Interviewer: The target is an arthropod calponin-homology (CH) domain-containing protein.

Target sequence: MHVSGFRKAQLKSRKPFWSFARSIHVIISSPVAKVNLSSPNSIKDMLLKWVKSKTKEYQNISIDNFSSSWANGLAFCALIHHFYPDAFDYFALNPKNRRANFELAFKVAEEKADICPLLEVDDMIMMQNKPDWKCVFTYVQSFYRRFQKVE

Starting minibinder: MMKTLRNLIRKADDEALGLILLALDAVAKGGPADIMQAFEYAEAIKDKDDAKKFKKVIEKMTQ

All structures and changes in binding here come from computation, not measurement.

What happens in the first trial, with L5→Y in the binder's first helix and L17→N in its second?

Designer: Predicted affinity falls sharply. Binder L5 lies against target L118, and binder L17 against target K134, but the variant has no reliable pose. Added bulk or lost hydrophobic contact could each be responsible.

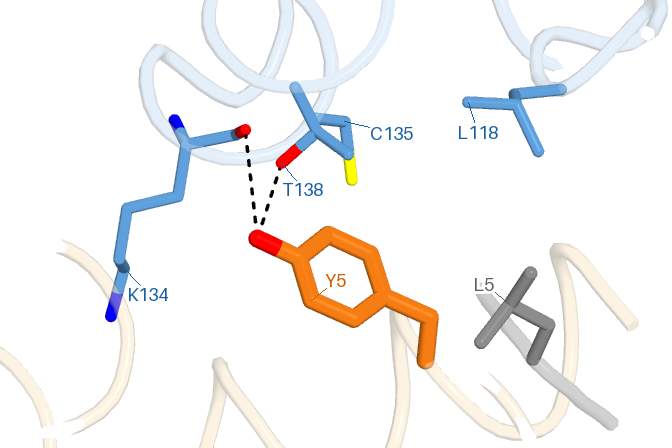
L5→Y near target L118, K134, C135 and T138, with the old side chain gray, the new one orange and target residues blue. Here and below, any dashes link polar atoms that lie close in one sampled model; some don't hold up in repeat predictions, and the text doesn't count them.

Interviewer: And M2→F, near the binder's N-terminus?

Designer: It is predicted to be neutral. Methionine touches target C116 and L118, while phenylalanine, in a shifted pose, touches C116 and P117. One hydrophobic contact seems to replace another. The starting design remains the parent.

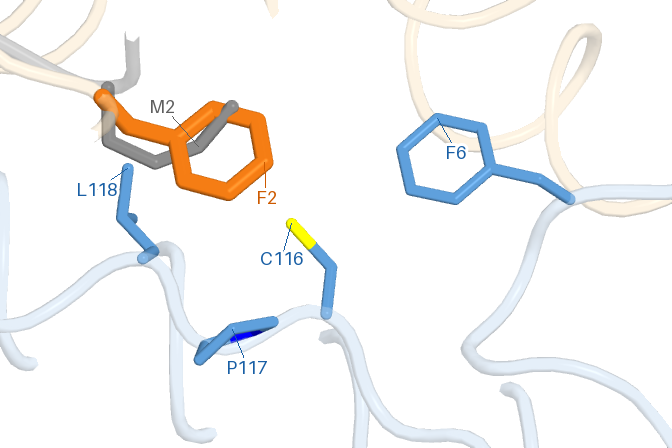
M2→F beside target C116, P117 and L118.

Interviewer: What about R10→Y in the first helix with E15→D in the second?

Designer: The pair is computed to be very unfavorable. Binder R10 forms a salt bridge with target D123, contacts D132 and C135, and hydrogen-bonds through its backbone to K134. Binder E15 has no lasting contact. No dependable pose emerges, and although losing the arginine is a plausible cause, the mutations aren't separated.

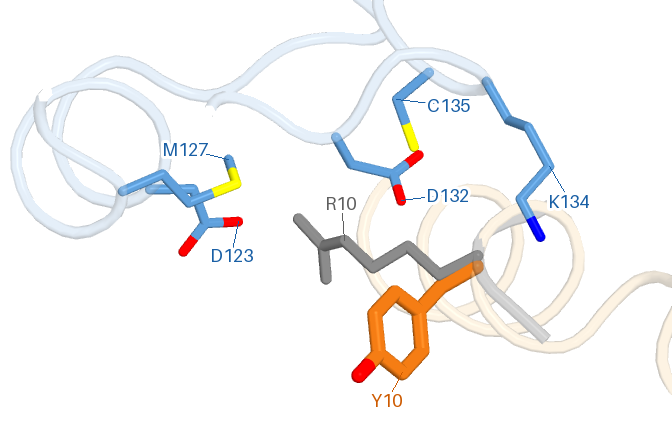
R10→Y near target D123, D132, K134 and C135.

Interviewer: How does Q37→K, in the third helix, fare?

Designer: It is predicted to boost binding, and becomes the parent. The pose shifts, but neither side chain steadily touches the target, so the contacts don't explain the gain.

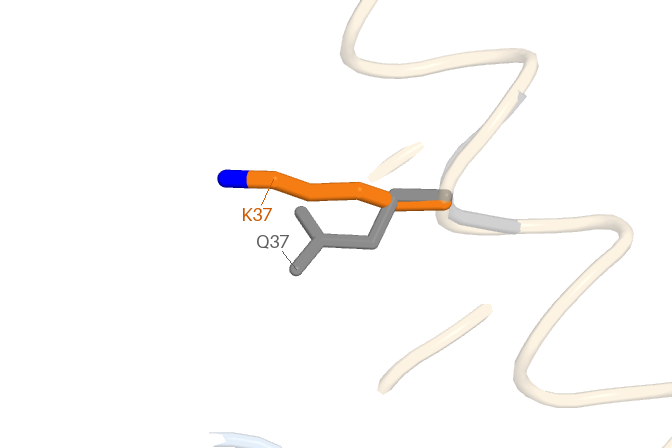
Q37→K, with no target residue close enough to be drawn.

Interviewer: And L17→F with A28→D, both in the second helix?

Designer: Predicted affinity rises, and both are carried forward. In the parent, binder L17 meets target W133 and K134; phenylalanine also reaches F137, plausibly filling an aromatic patch better. Binder D28 keeps alanine's contact with target R145, placing a negative charge near a positive one. The pose adjusts, and binder I9 gains a backbone hydrogen bond to target K134. Either mutation could supply the benefit.

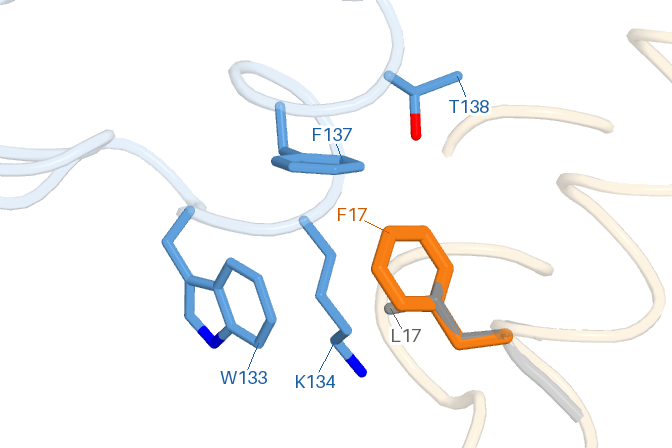
L17→F beside target W133, K134, F137 and T138.

Interviewer: What does F17→K do at that same position?

Designer: This variant is expected to be a much weaker binder. The ring's contacts with target W133, K134 and F137 give way to no credible pose. Lysine probably fares badly because it brings a charge into a hydrophobic patch, next to the target's own lysine.

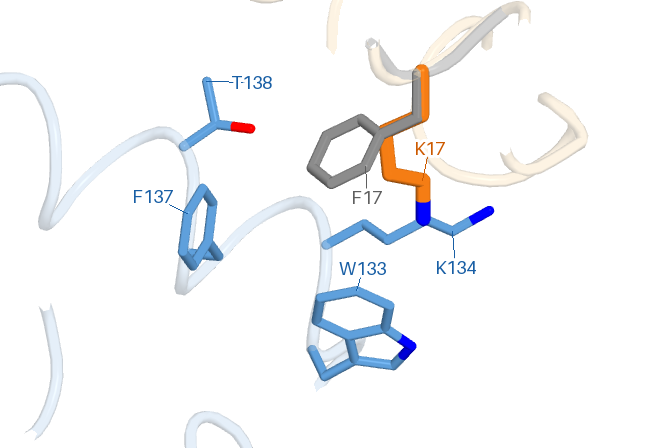
F17→K near target W133, K134, F137 and T138.

Interviewer: What of G18→L and L22→A, also in the second helix?

Designer: Together they are predicted to be beneficial, giving a new parent. Glycine has no steady target contact, whereas leucine grazes target P40 and I43. Binder position 22 loses its contact with target I28, and the pose moves. Replacing glycine may stabilize the helix, or trimming position 22 may let it settle, but neither idea is isolated.

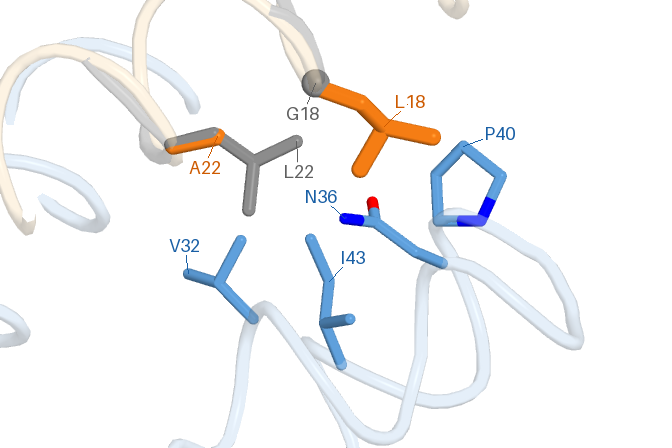
G18→L and L22→A near target V32, N36, P40 and I43.

Interviewer: And A33→E, in the third helix?

Designer: Predicted affinity holds about level, so the parent stays. The pose shifts, but neither residue engages the target consistently, which may be why the charge is tolerated.

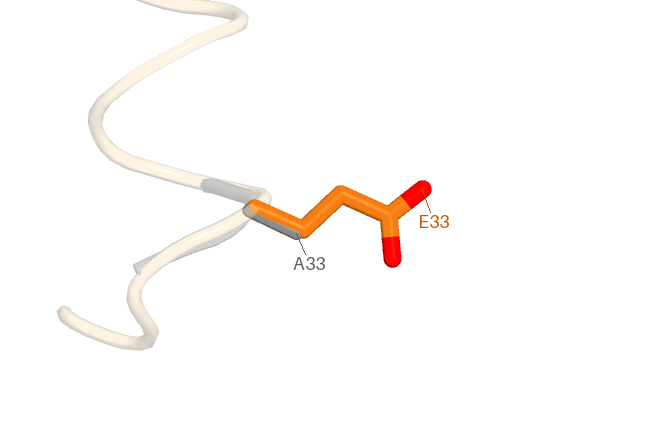
A33→E, with no target residue near enough to show.

Interviewer: How about R6→K, in the first helix?

Designer: It is predicted to diminish binding. Lysine keeps the salt bridges to target E120 and D123 and the contact with C135, but loses arginine's packing against L118 and its hydrogen bond to that residue's backbone. As the pose shifts, binder M2 leaves target C116, binder D25 leaves R145, and binder D28 loses the salt bridge to R146 that it has in the current parent. Charge alone seems insufficient; arginine's longer reach and extra hydrogen-bond donors probably matter.

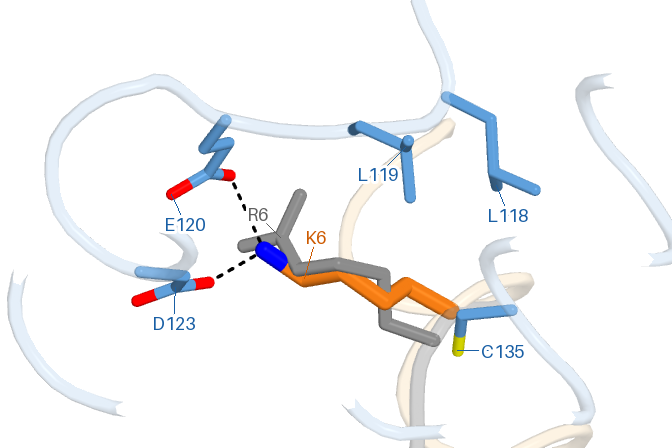
R6→K among target L118, L119, E120, D123 and C135.

Interviewer: What comes of A12→V, in the loop after the first helix, with D25→N in the second?

Designer: The combination is predicted to be strongly deleterious. Valine retains the backbone hydrogen bond to target K134, but asparagine only brushes Q141 and R145, where aspartate rests against R145. In the shifted pose, binder I9 loses target L118 and binder D28 loses R145. A branched residue may strain the loop, and the missing charge may contribute.

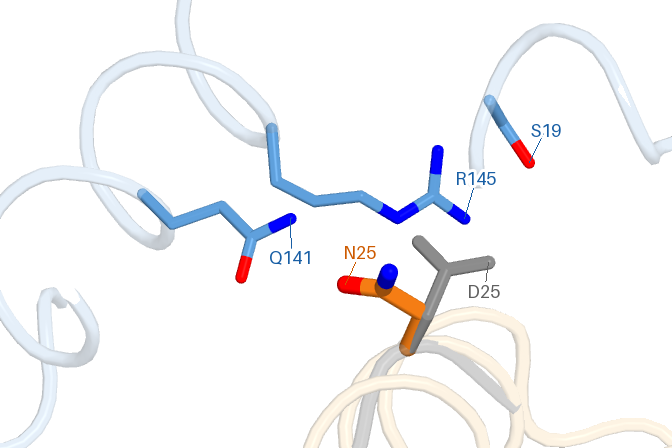
D25→N near target S19, Q141 and R145.

Interviewer: And L5→I with R10→E, both in the first helix?

Designer: Predicted affinity falls. Isoleucine hardly reaches target L118, which leucine packs against. Binder position 10 keeps its target D132 contact and backbone bond to K134, and adds C135, while binder R6 packs against target E120 as the pose moves. Looser packing or putting an acid beside target D132 could account for the drop.

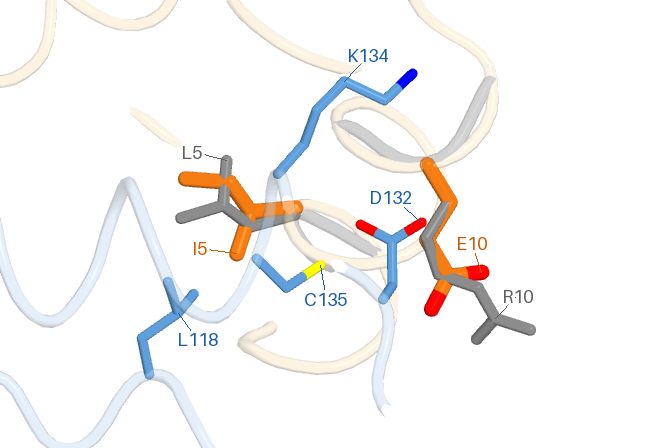
L5→I and R10→E near target L118, D132, K134 and C135.

Interviewer: What does F17→V give?

Designer: It is computed to be highly unfavorable. Valine still touches target K134 and F137, but not W133. The binder repositions and gains contacts with target Q141, S30 and W18, yet binder R6 loses target C135, I9 its bond to K134, and D25 its contact with R145. Being hydrophobic apparently isn't enough here without the size to span the patch.

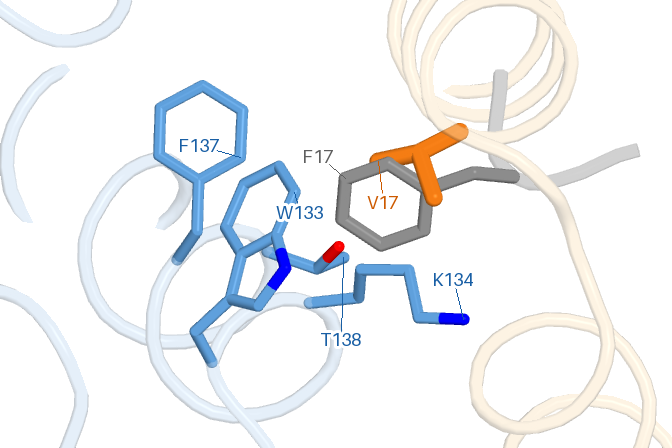
F17→V beside target W133, K134, F137 and T138.

Interviewer: How do M2→I and R6→I, in the first helix, compare with the parent?

Designer: That design is expected to be a weaker binder. Binder position 2 keeps target L118 but loses C116. Position 6 still packs against target L118 and C135, but isoleucine can form neither the salt bridges nor the hydrogen bond. With the pose altered, binder I9 loses target L118 and binder D28 its bridge to R146. This fits a need for arginine, though position 2 may share the blame.

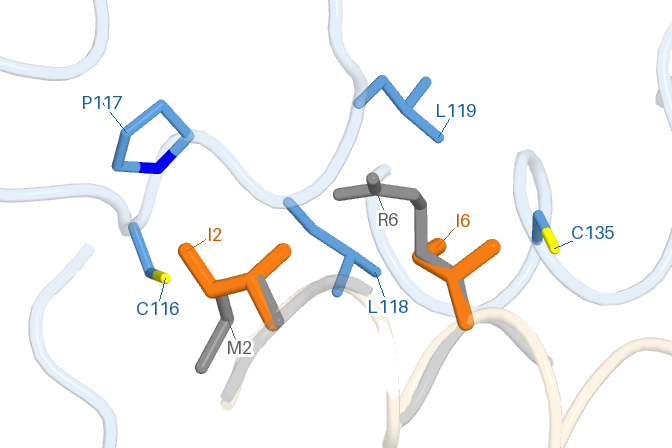
M2→I and R6→I near target C116, P117, L118, L119 and C135.

Interviewer: And L5→M in the first helix with D28→L in the second?

Designer: They are predicted to diminish binding greatly. The pose shifts, with methionine still on target L118 and leucine still on R145, but the salt bridge to target R146 disappears. That suggests the acid matters, although methionine's effect isn't separated out.

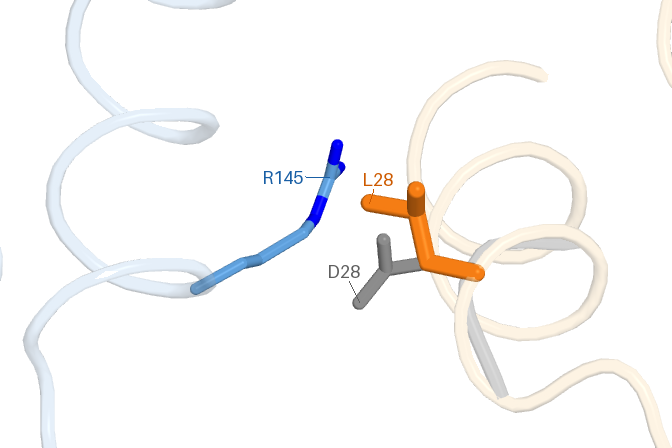
D28→L beside target R145.

Interviewer: What if R6→K is paired with the loop mutation A12→I?

Designer: Predicted affinity falls steeply. The binder adopts a different pose, in which lysine keeps the salt bridges to target E120 and D123 but loses L118 and C135. Isoleucine retains the backbone bond to target K134 and adds contact with F20. The drop exceeds that for R6→K alone, so a branched residue in the loop probably adds harm.

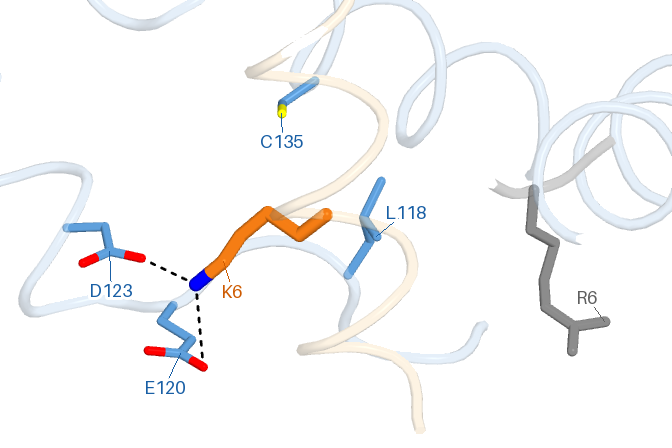
R6→K near target L118, E120, D123 and C135.

Interviewer: And L21→Q with D25→S, in the second helix?

Designer: The pair is predicted to be roughly neutral, and isn't kept. Glutamine preserves leucine's contacts with target F137 and T138 and adds a hydrogen bond to T138, while serine only skims R145. In the adjusted pose, binder F17 gains target P40 and binder I9 loses its bond to K134. Gains and losses may cancel, but the acid at position 25 doesn't appear essential.

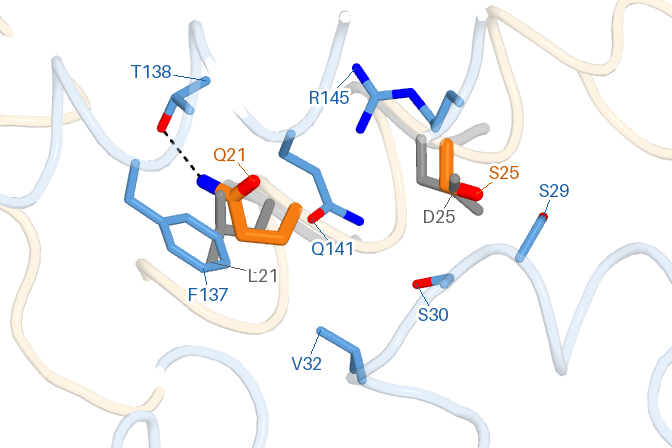
L21→Q and D25→S near target S30, F137, T138, Q141 and R145.

Interviewer: Which design comes out best overall?

Designer: The one carrying L17→F, G18→L, L22→A, A28→D and Q37→K. It is expected to be a much stronger binder than the starting design, and its interface is modelled with confidence.

Final sequence: MMKTLRNLIRKADDEAFLLILAALDAVDKGGPADIMKAFEYAEAIKDKDDAKKFKKVIEKMTQ

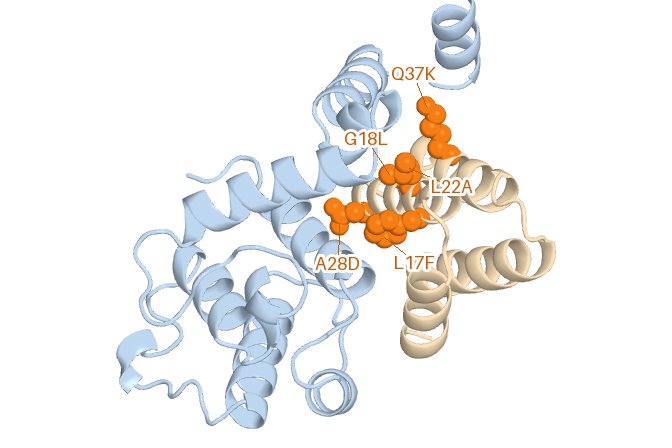
The final complex, with the target pale blue, the binder pale orange and side chains that differ from the start as orange spheres.

Interviewer: So what does this target want from a binder?

Designer: The predictions most clearly favor two binder residues: a large aromatic at position 17, against target W133, K134 and F137, and arginine at 6, linking the backbone of target L118 to E120 and D123. Hydrophobic binder residues at 2, 5 and 9 cover target L118 and its surroundings, while the backbone at 9, 10 and 12 hydrogen-bonds to target K134. Binder position 21 sits on target F137 and T138 and may accept leucine or glutamine.

Less certainly, because the evidence comes from paired mutations, the predictions favor an acid at binder position 28 facing target R145 and R146, leucine at 5 and 18, arginine at 10, and alanine at 12 and 22. Lysine at 37 is favored without any steady contact. They argue against small or charged side chains at 17, shortening the arginine at 6, and probably branched residues at 12.